# Side-chain swaps in a minibinder against a cyclic nucleotide-binding domain-containing protein

The target is a cyclic nucleotide-binding domain-containing protein from Hyphomicrobiales.

Target sequence: MTIEKCINEYDASEMIFEEGSTGRELFVVLDGKVDIVKNSGADRTVIVTLGKGEFFGEMAVIDGSARSASAVAAIAGTRVMRINHARFVYLVSQQPAFALMIMDALSKRLRASNAVNFRTAAP

Starting binder sequence: QALRISRRARARVTRAIRIARRIAARGGSPRSLRLSRSIMREAILYYIVTVVTALEEEEEEREQ

Predicted starting complex, target first:
Amino acid sequence: MTIEKCINEYDASEMIFEEGSTGRELFVVLDGKVDIVKNSGADRTVIVTLGKGEFFGEMAVIDGSARSASAVAAIAGTRVMRINHARFVYLVSQQPAFALMIMDALSKRLRASNAVNFRTAAP
Amino acid sequence: QALRISRRARARVTRAIRIARRIAARGGSPRSLRLSRSIMREAILYYIVTVVTALEEEEEEREQ
């Protein structure tokens, strides 16, 4: 069965990818929950928890950057689909609504970041 | 094959977008917006899974 080559299943607390690593795939949550985690020394901060149908890892596919955070399965039985750059481009070319959904998610992230920055902005 | 499957999956997304927009426009309530967003998400997830699965099957056939 070929579908399992692009789908990974995880136990709770299992790492999907680590902050600072290089990778060229984005992921879609098929089932379960994924925590996006930022490390500060020995401390870990869960920035957001993603559920079914939500995406992560898209920035590395879009701009080629290293992973800006770690992705960790939050519950046992979490399943994700891996999408490489070529497939991402193909999916967008065949249905632009996919790109609009990615843009909507990024726009929400940007608004959340700006709200924090406004609170910490100095004269 | 992947193109044909992709075309059918694309059409399903287009129909789902139309439905979701009608719900959001008519309701306007937080519940209506959540339902609209859910319909969109489910349709796009279906599209991704369906197309990627078809692409995997074609790649595996060529590798054999």

All structures and effects on binding are computed predictions, presumably reasonable but never measured.

## Glycine in place of Arg41, tryptophan in place of Glu56

Put simply, these two swaps in the binder's second helix are predicted to make it stick less tightly than the starting design. Glycine largely gives up the arginine's contact with target Gly53, while tryptophan trades a salt bridge with target Arg87 for packing against Arg87 and Tyr90. The binder shifts, gaining polar contacts but losing those of its Arg10 and Val13. Neither swap can be blamed alone.

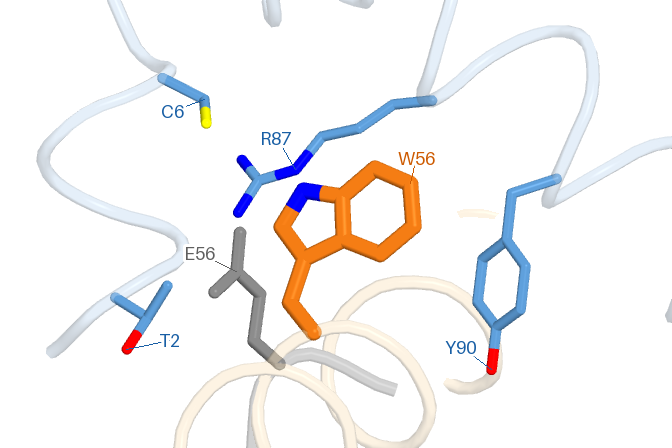
Tryptophan in place of Glu56 near target Arg87 and Tyr90, with the old binder laid onto the new pose (old side chain gray, new orange, target residues blue). Throughout, dashed lines are the polar contacts of just the one model drawn; only those that persist from model to model count as bonds in the text.

## Valine in place of Ile48

This second-helix swap leaves the binder's predicted hold tighter than that of the starting design. Both side chains nestle against target Phe55, Leu91 and Phe98, so the smaller valine may simply fit this hydrophobic patch more comfortably. The mutant becomes the running best, and Val48 is carried forward.

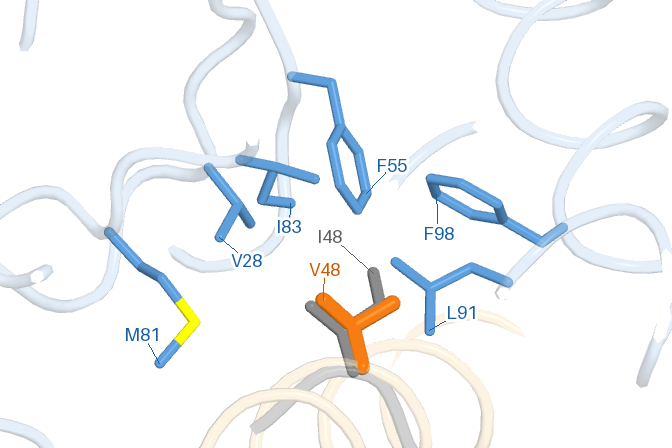
Valine in place of Ile48, among target Phe55, Leu91 and Phe98.

## Valine in place of Ile17

Valine at this first-helix position gives a binder predicted to be on par with the running best. Either residue only grazes target Ala97, so losing a carbon probably matters little. Binder Thr14 gains a hydrogen bond to target Gln95, but the swap is not kept.

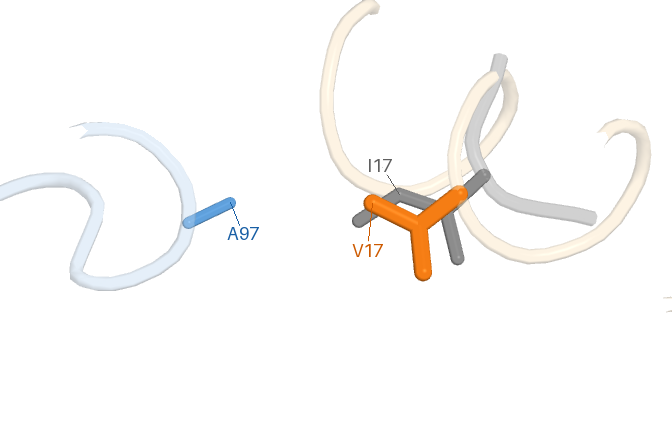
Valine in place of Ile17, beside target Ala97.

## Proline in place of Arg41, isoleucine in place of Glu59

Grafting this pair onto the running best greatly loosens its predicted grip, and the mutant cannot be placed reliably on the target. Proline may disrupt the second helix where it meets target Gly53, and isoleucine cannot reproduce the glutamate's salt bridge with target Arg87. Either could be responsible.

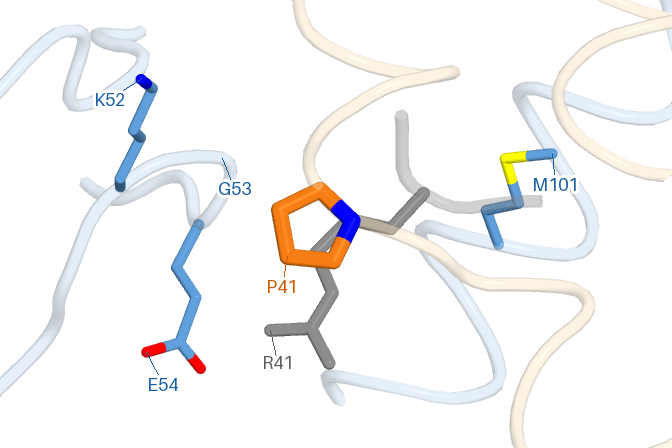
Proline in place of Arg41, with target Lys52, Gly53 and Glu54.

## Tyrosine in place of Val52

With tyrosine installed here in the second helix, the mutant is expected to prove an inferior binder. Valine rests against target Met81, whereas tyrosine also reaches target Cys6, Ile83 and Arg87 and hydrogen-bonds to the Arg82 backbone. However, binder Val48 loses touch with target Phe55 and Leu91, suggesting that the bulky ring props the helix away from the hydrophobic patch.

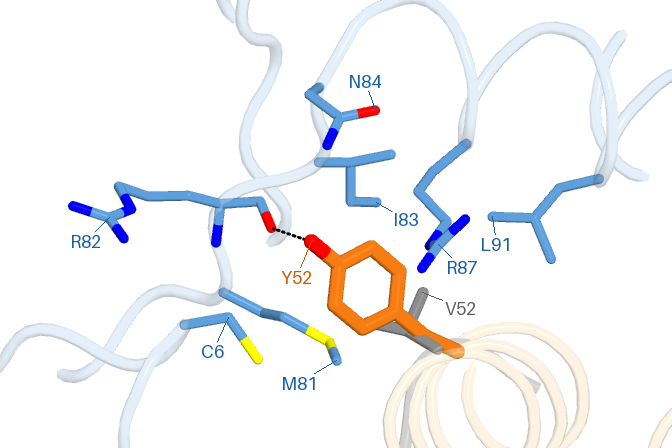
Tyrosine in place of Val52, among target Cys6, Met81, Arg82, Ile83 and Arg87.

## Methionine in place of Arg41

After this swap, the binder is modelled to hold on about as tightly as the running best, which stays unchanged. Methionine lies against target Gly53 as arginine does, so the positive charge appears dispensable.

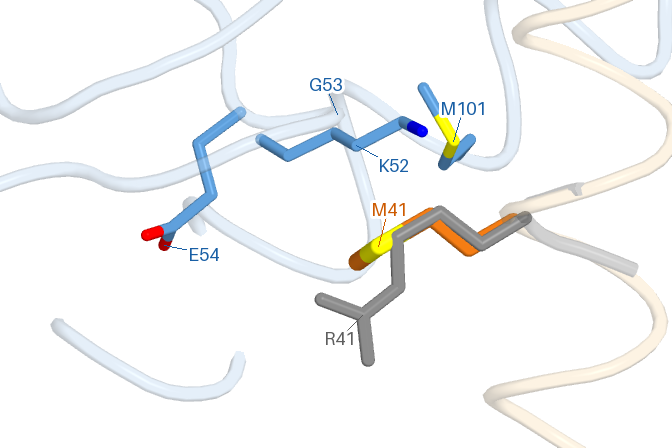
Methionine in place of Arg41, near target Lys52, Gly53 and Glu54.

## Isoleucine in place of Leu3, valine in place of Ile17

In short, these first-helix swaps are predicted to leave the binder sticking much as before, and neither is kept. Old and new side chains only brush the target, at Tyr90 and Ala97 respectively, which probably explains the tolerance.

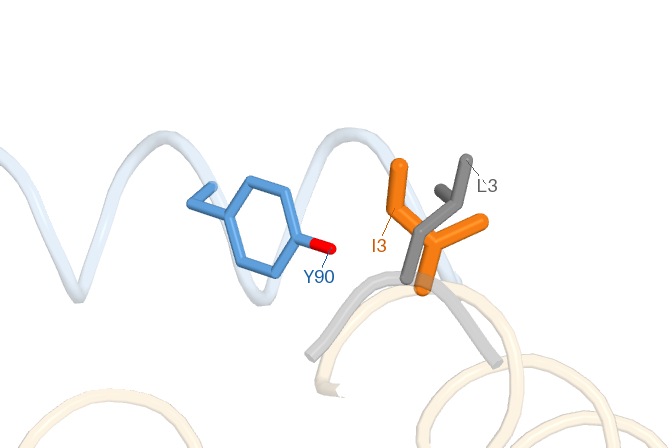
Isoleucine in place of Leu3, beside target Tyr90.

## Leucine in place of Arg10

Leucine at this first-helix site leaves the computed hold about as it was and is not adopted. Arginine leans on target Gln94, and its backbone hydrogen-bonds to target Gln95. Leucine loses that bond but packs against both glutamines, perhaps an even exchange.

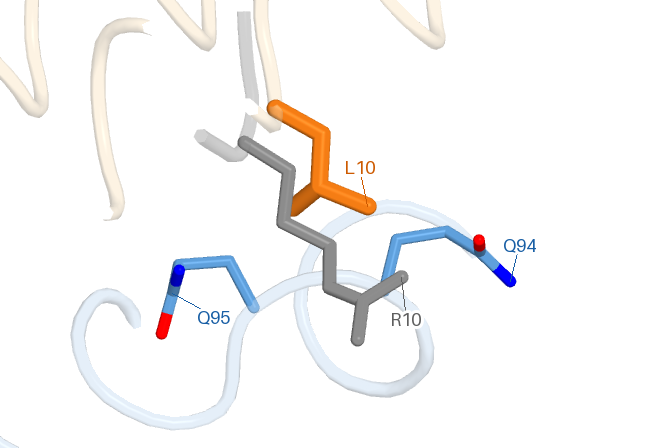
Leucine in place of Arg10, beside target Gln94 and Gln95.

## Tryptophan in place of Val52

Tryptophan here yields a predicted binder far poorer than the running best. No dependable bound arrangement emerges. Taken with the tyrosine mutant, this suggests that the space beside target Met81 is too confined for an aromatic ring.

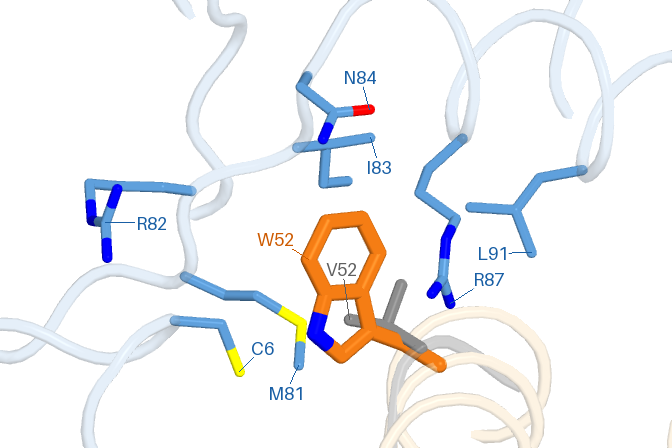
Tryptophan in place of Val52, with target Cys6, Met81 and Ile83.

## Tyrosines in place of Arg10 and Val13

Grafting both tyrosines onto the first helix sharply weakens the modelled grip. Both rings lie against target Gln95, but position 10 loses its backbone hydrogen bond to that residue and its contact with target Gln94. Binder Leu55 also parts from target Arg87. Two large rings a helical turn apart may crowd the site, though their effects cannot be separated.

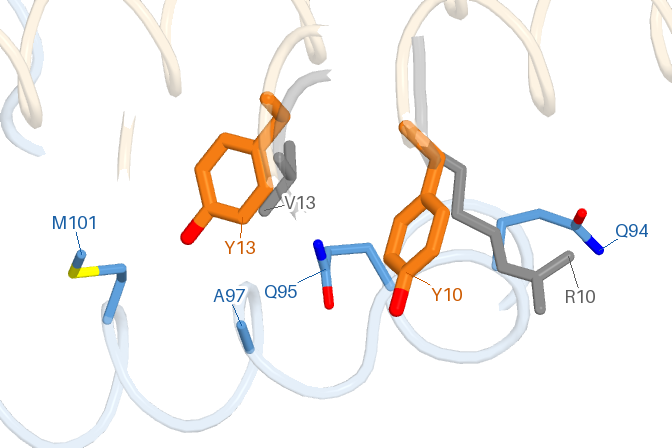
Tyrosines in place of Arg10 and Val13, near target Gln94, Gln95 and Ala97.

## Glutamine in place of Tyr47, tyrosine in place of Glu56

With these second-helix swaps installed, the mutant is predicted to be a far inferior binder, and its position on the target is uncertain. In the running best, Tyr47 packs against target Leu91 and Gln95 and hydrogen-bonds to their backbones, while Glu56 pairs with target Arg87. Losing the ring, the charge or both could explain the result.

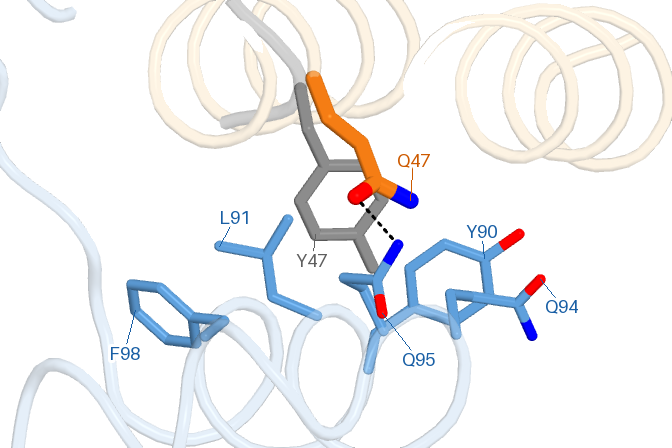
Glutamine in place of Tyr47, with target Leu91, Gln95 and Phe98.

## Arginine in place of Tyr47

After this single swap, the binder is expected to hold on far more loosely than the running best, with no convincing docked structure. A flexible, charged arginine presumably cannot replace a ring that both covers target Leu91 and presents a hydroxyl to the target backbone.

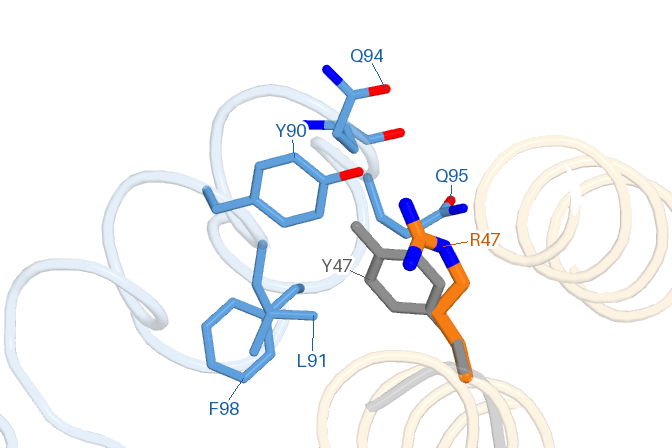
Arginine in place of Tyr47, with target Leu91, Gln95 and Phe98.

## Isoleucine in place of Leu45

Put simply, this second-helix swap makes no appreciable difference to predicted binding and is not retained. Leucine touches target Lys52 and Gly53, and isoleucine only Gly53. Binder Arg41 switches from packing against that glycine to hydrogen-bonding with its backbone, which may compensate.

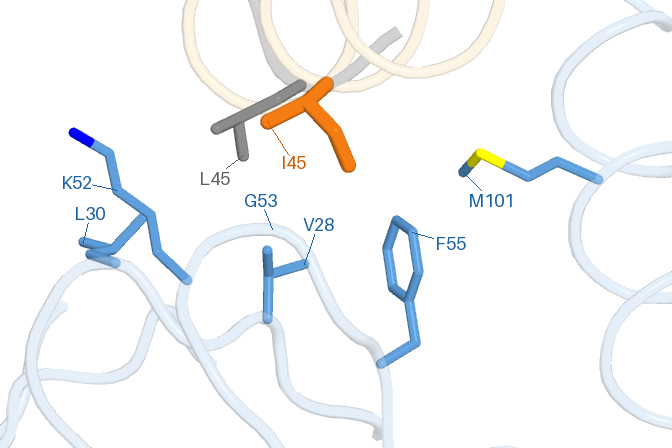
Isoleucine in place of Leu45, near target Lys52, Gly53 and Phe55.

## Leucine in place of Val51, valine in place of Leu55

These second-helix swaps leave the predicted hold looser than that of the running best. The longer Leu51 keeps target Tyr90 and Leu91 and adds Gln94, while the shorter Val55 keeps target Tyr90 but loses Arg87. Crowding at one site or lost reach at the other could be the cause.

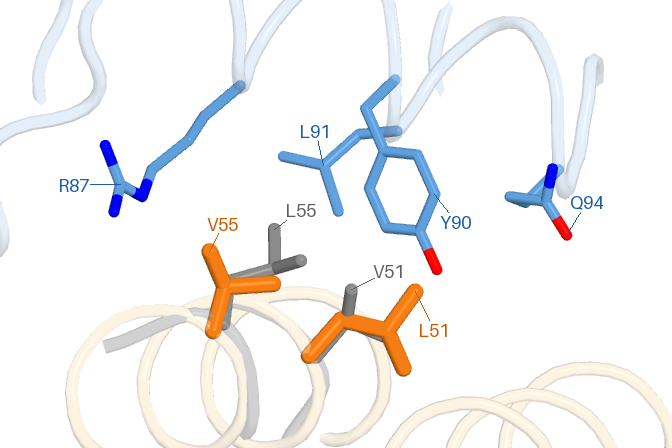
Leucine in place of Val51 and valine in place of Leu55, with target Arg87, Tyr90, Leu91 and Gln94.

## Serine in place of Arg10, valine in place of Thr53

These swaps, one in each helix, give a binder predicted to be better than the running best, and both are carried forward. Serine keeps the backbone hydrogen bond to target Gln95, bonds to it through its side chain too, and bonds to the backbone of target Gln94. Binder Ser6 and Thr14 gain hydrogen bonds to target Tyr90 and Gln95 respectively, and binder Tyr47 now reaches Gln94. The small serine may let the first helix settle closer. Valine touches target Ile3, just as threonine does.

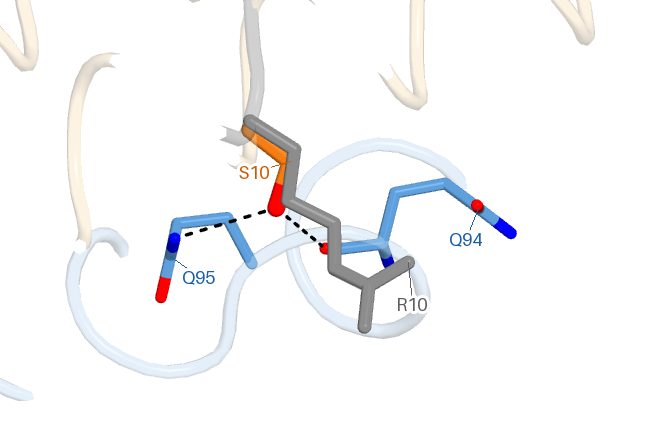
Serine in place of Arg10, beside target Gln94 and Gln95.

## Arginine in place of Ser10

Grafting arginine back onto the new running best greatly loosens its computed grip. The serine's side-chain hydrogen bonds vanish, as do those of binder Ser6 and Thr14 and the contact of binder Tyr47 with target Gln94. Because Val53 remains, this mutant isolates position 10 and points to serine as the source of the preceding gain.

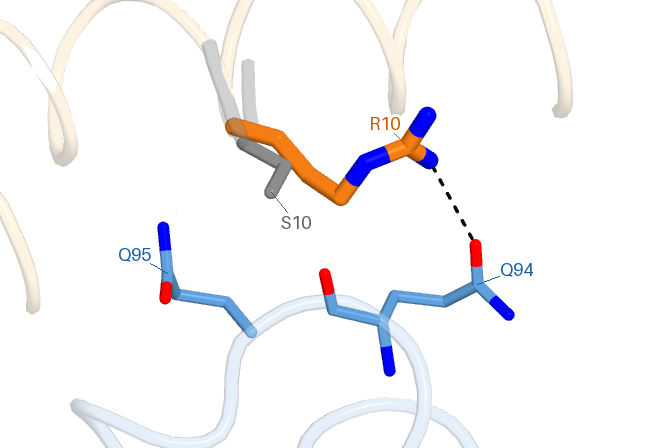
Arginine in place of Ser10, beside target Gln94 and Gln95.

## Arginine in place of Ser10, leucine in place of Met40

With both swaps installed, the mutant is expected to prove an inferior binder. Arginine now hydrogen-bonds to target Gln94, but binder Ser6 and Thr14 again lose their bonds. Neither residue at position 40, in the second helix, touches the target consistently, so the contacts do not clearly explain why the loss is milder than with arginine alone.

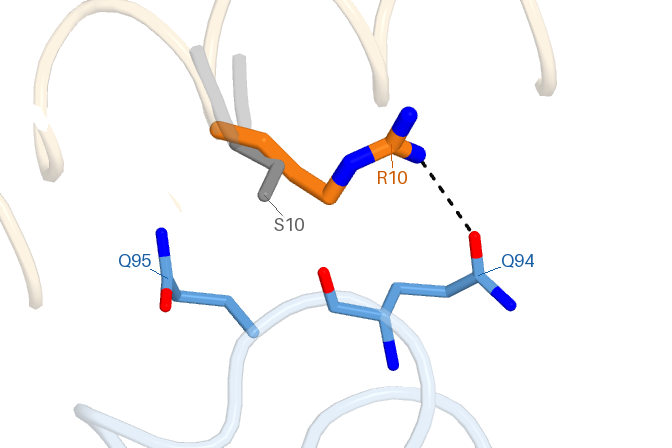
Arginine in place of Ser10 in the double mutant, beside target Gln94 and Gln95.

## The final design and what the target wants

The best design overall carries serine in place of Arg10, valine in place of Ile48 and valine in place of Thr53. It is predicted to bind far better than the starting design, with a confidently modelled interface.

Final binder sequence: QALRISRRASARVTRAIRIARRIAARGGSPRSLRLSRSIMREAILYYVVTVVVALEEEEEEREQ

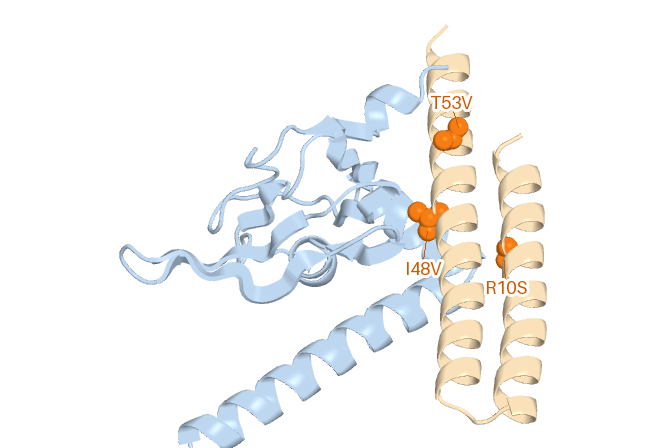
The final complex, with the target pale blue, the binder pale orange and side chains that differ from the start as orange spheres.

The predictions favor a second helix with a closely fitted hydrophobic face: valine at 48 against target Phe55, Leu91 and Phe98, a compact residue at 52 against target Met81, and tyrosine at 47 for both packing and hydrogen bonds to the target backbone. They also favor keeping binder Val51 and Leu55 beside target Tyr90, and binder Glu56 and Glu59 paired with target Arg87, although that evidence comes only from double swaps. On the first helix, they favor a small, polar serine at 10 facing target Gln94 and Gln95.

Conservative swaps at binder positions 3, 17 and 45, and methionine at 41, appear neutral. The predictions disfavor aromatic rings at 52, replacing Tyr47, tyrosines at both 10 and 13 and, less certainly, glycine or proline at 41. Against this target, fit appears to matter more than added bulk or extra contacts.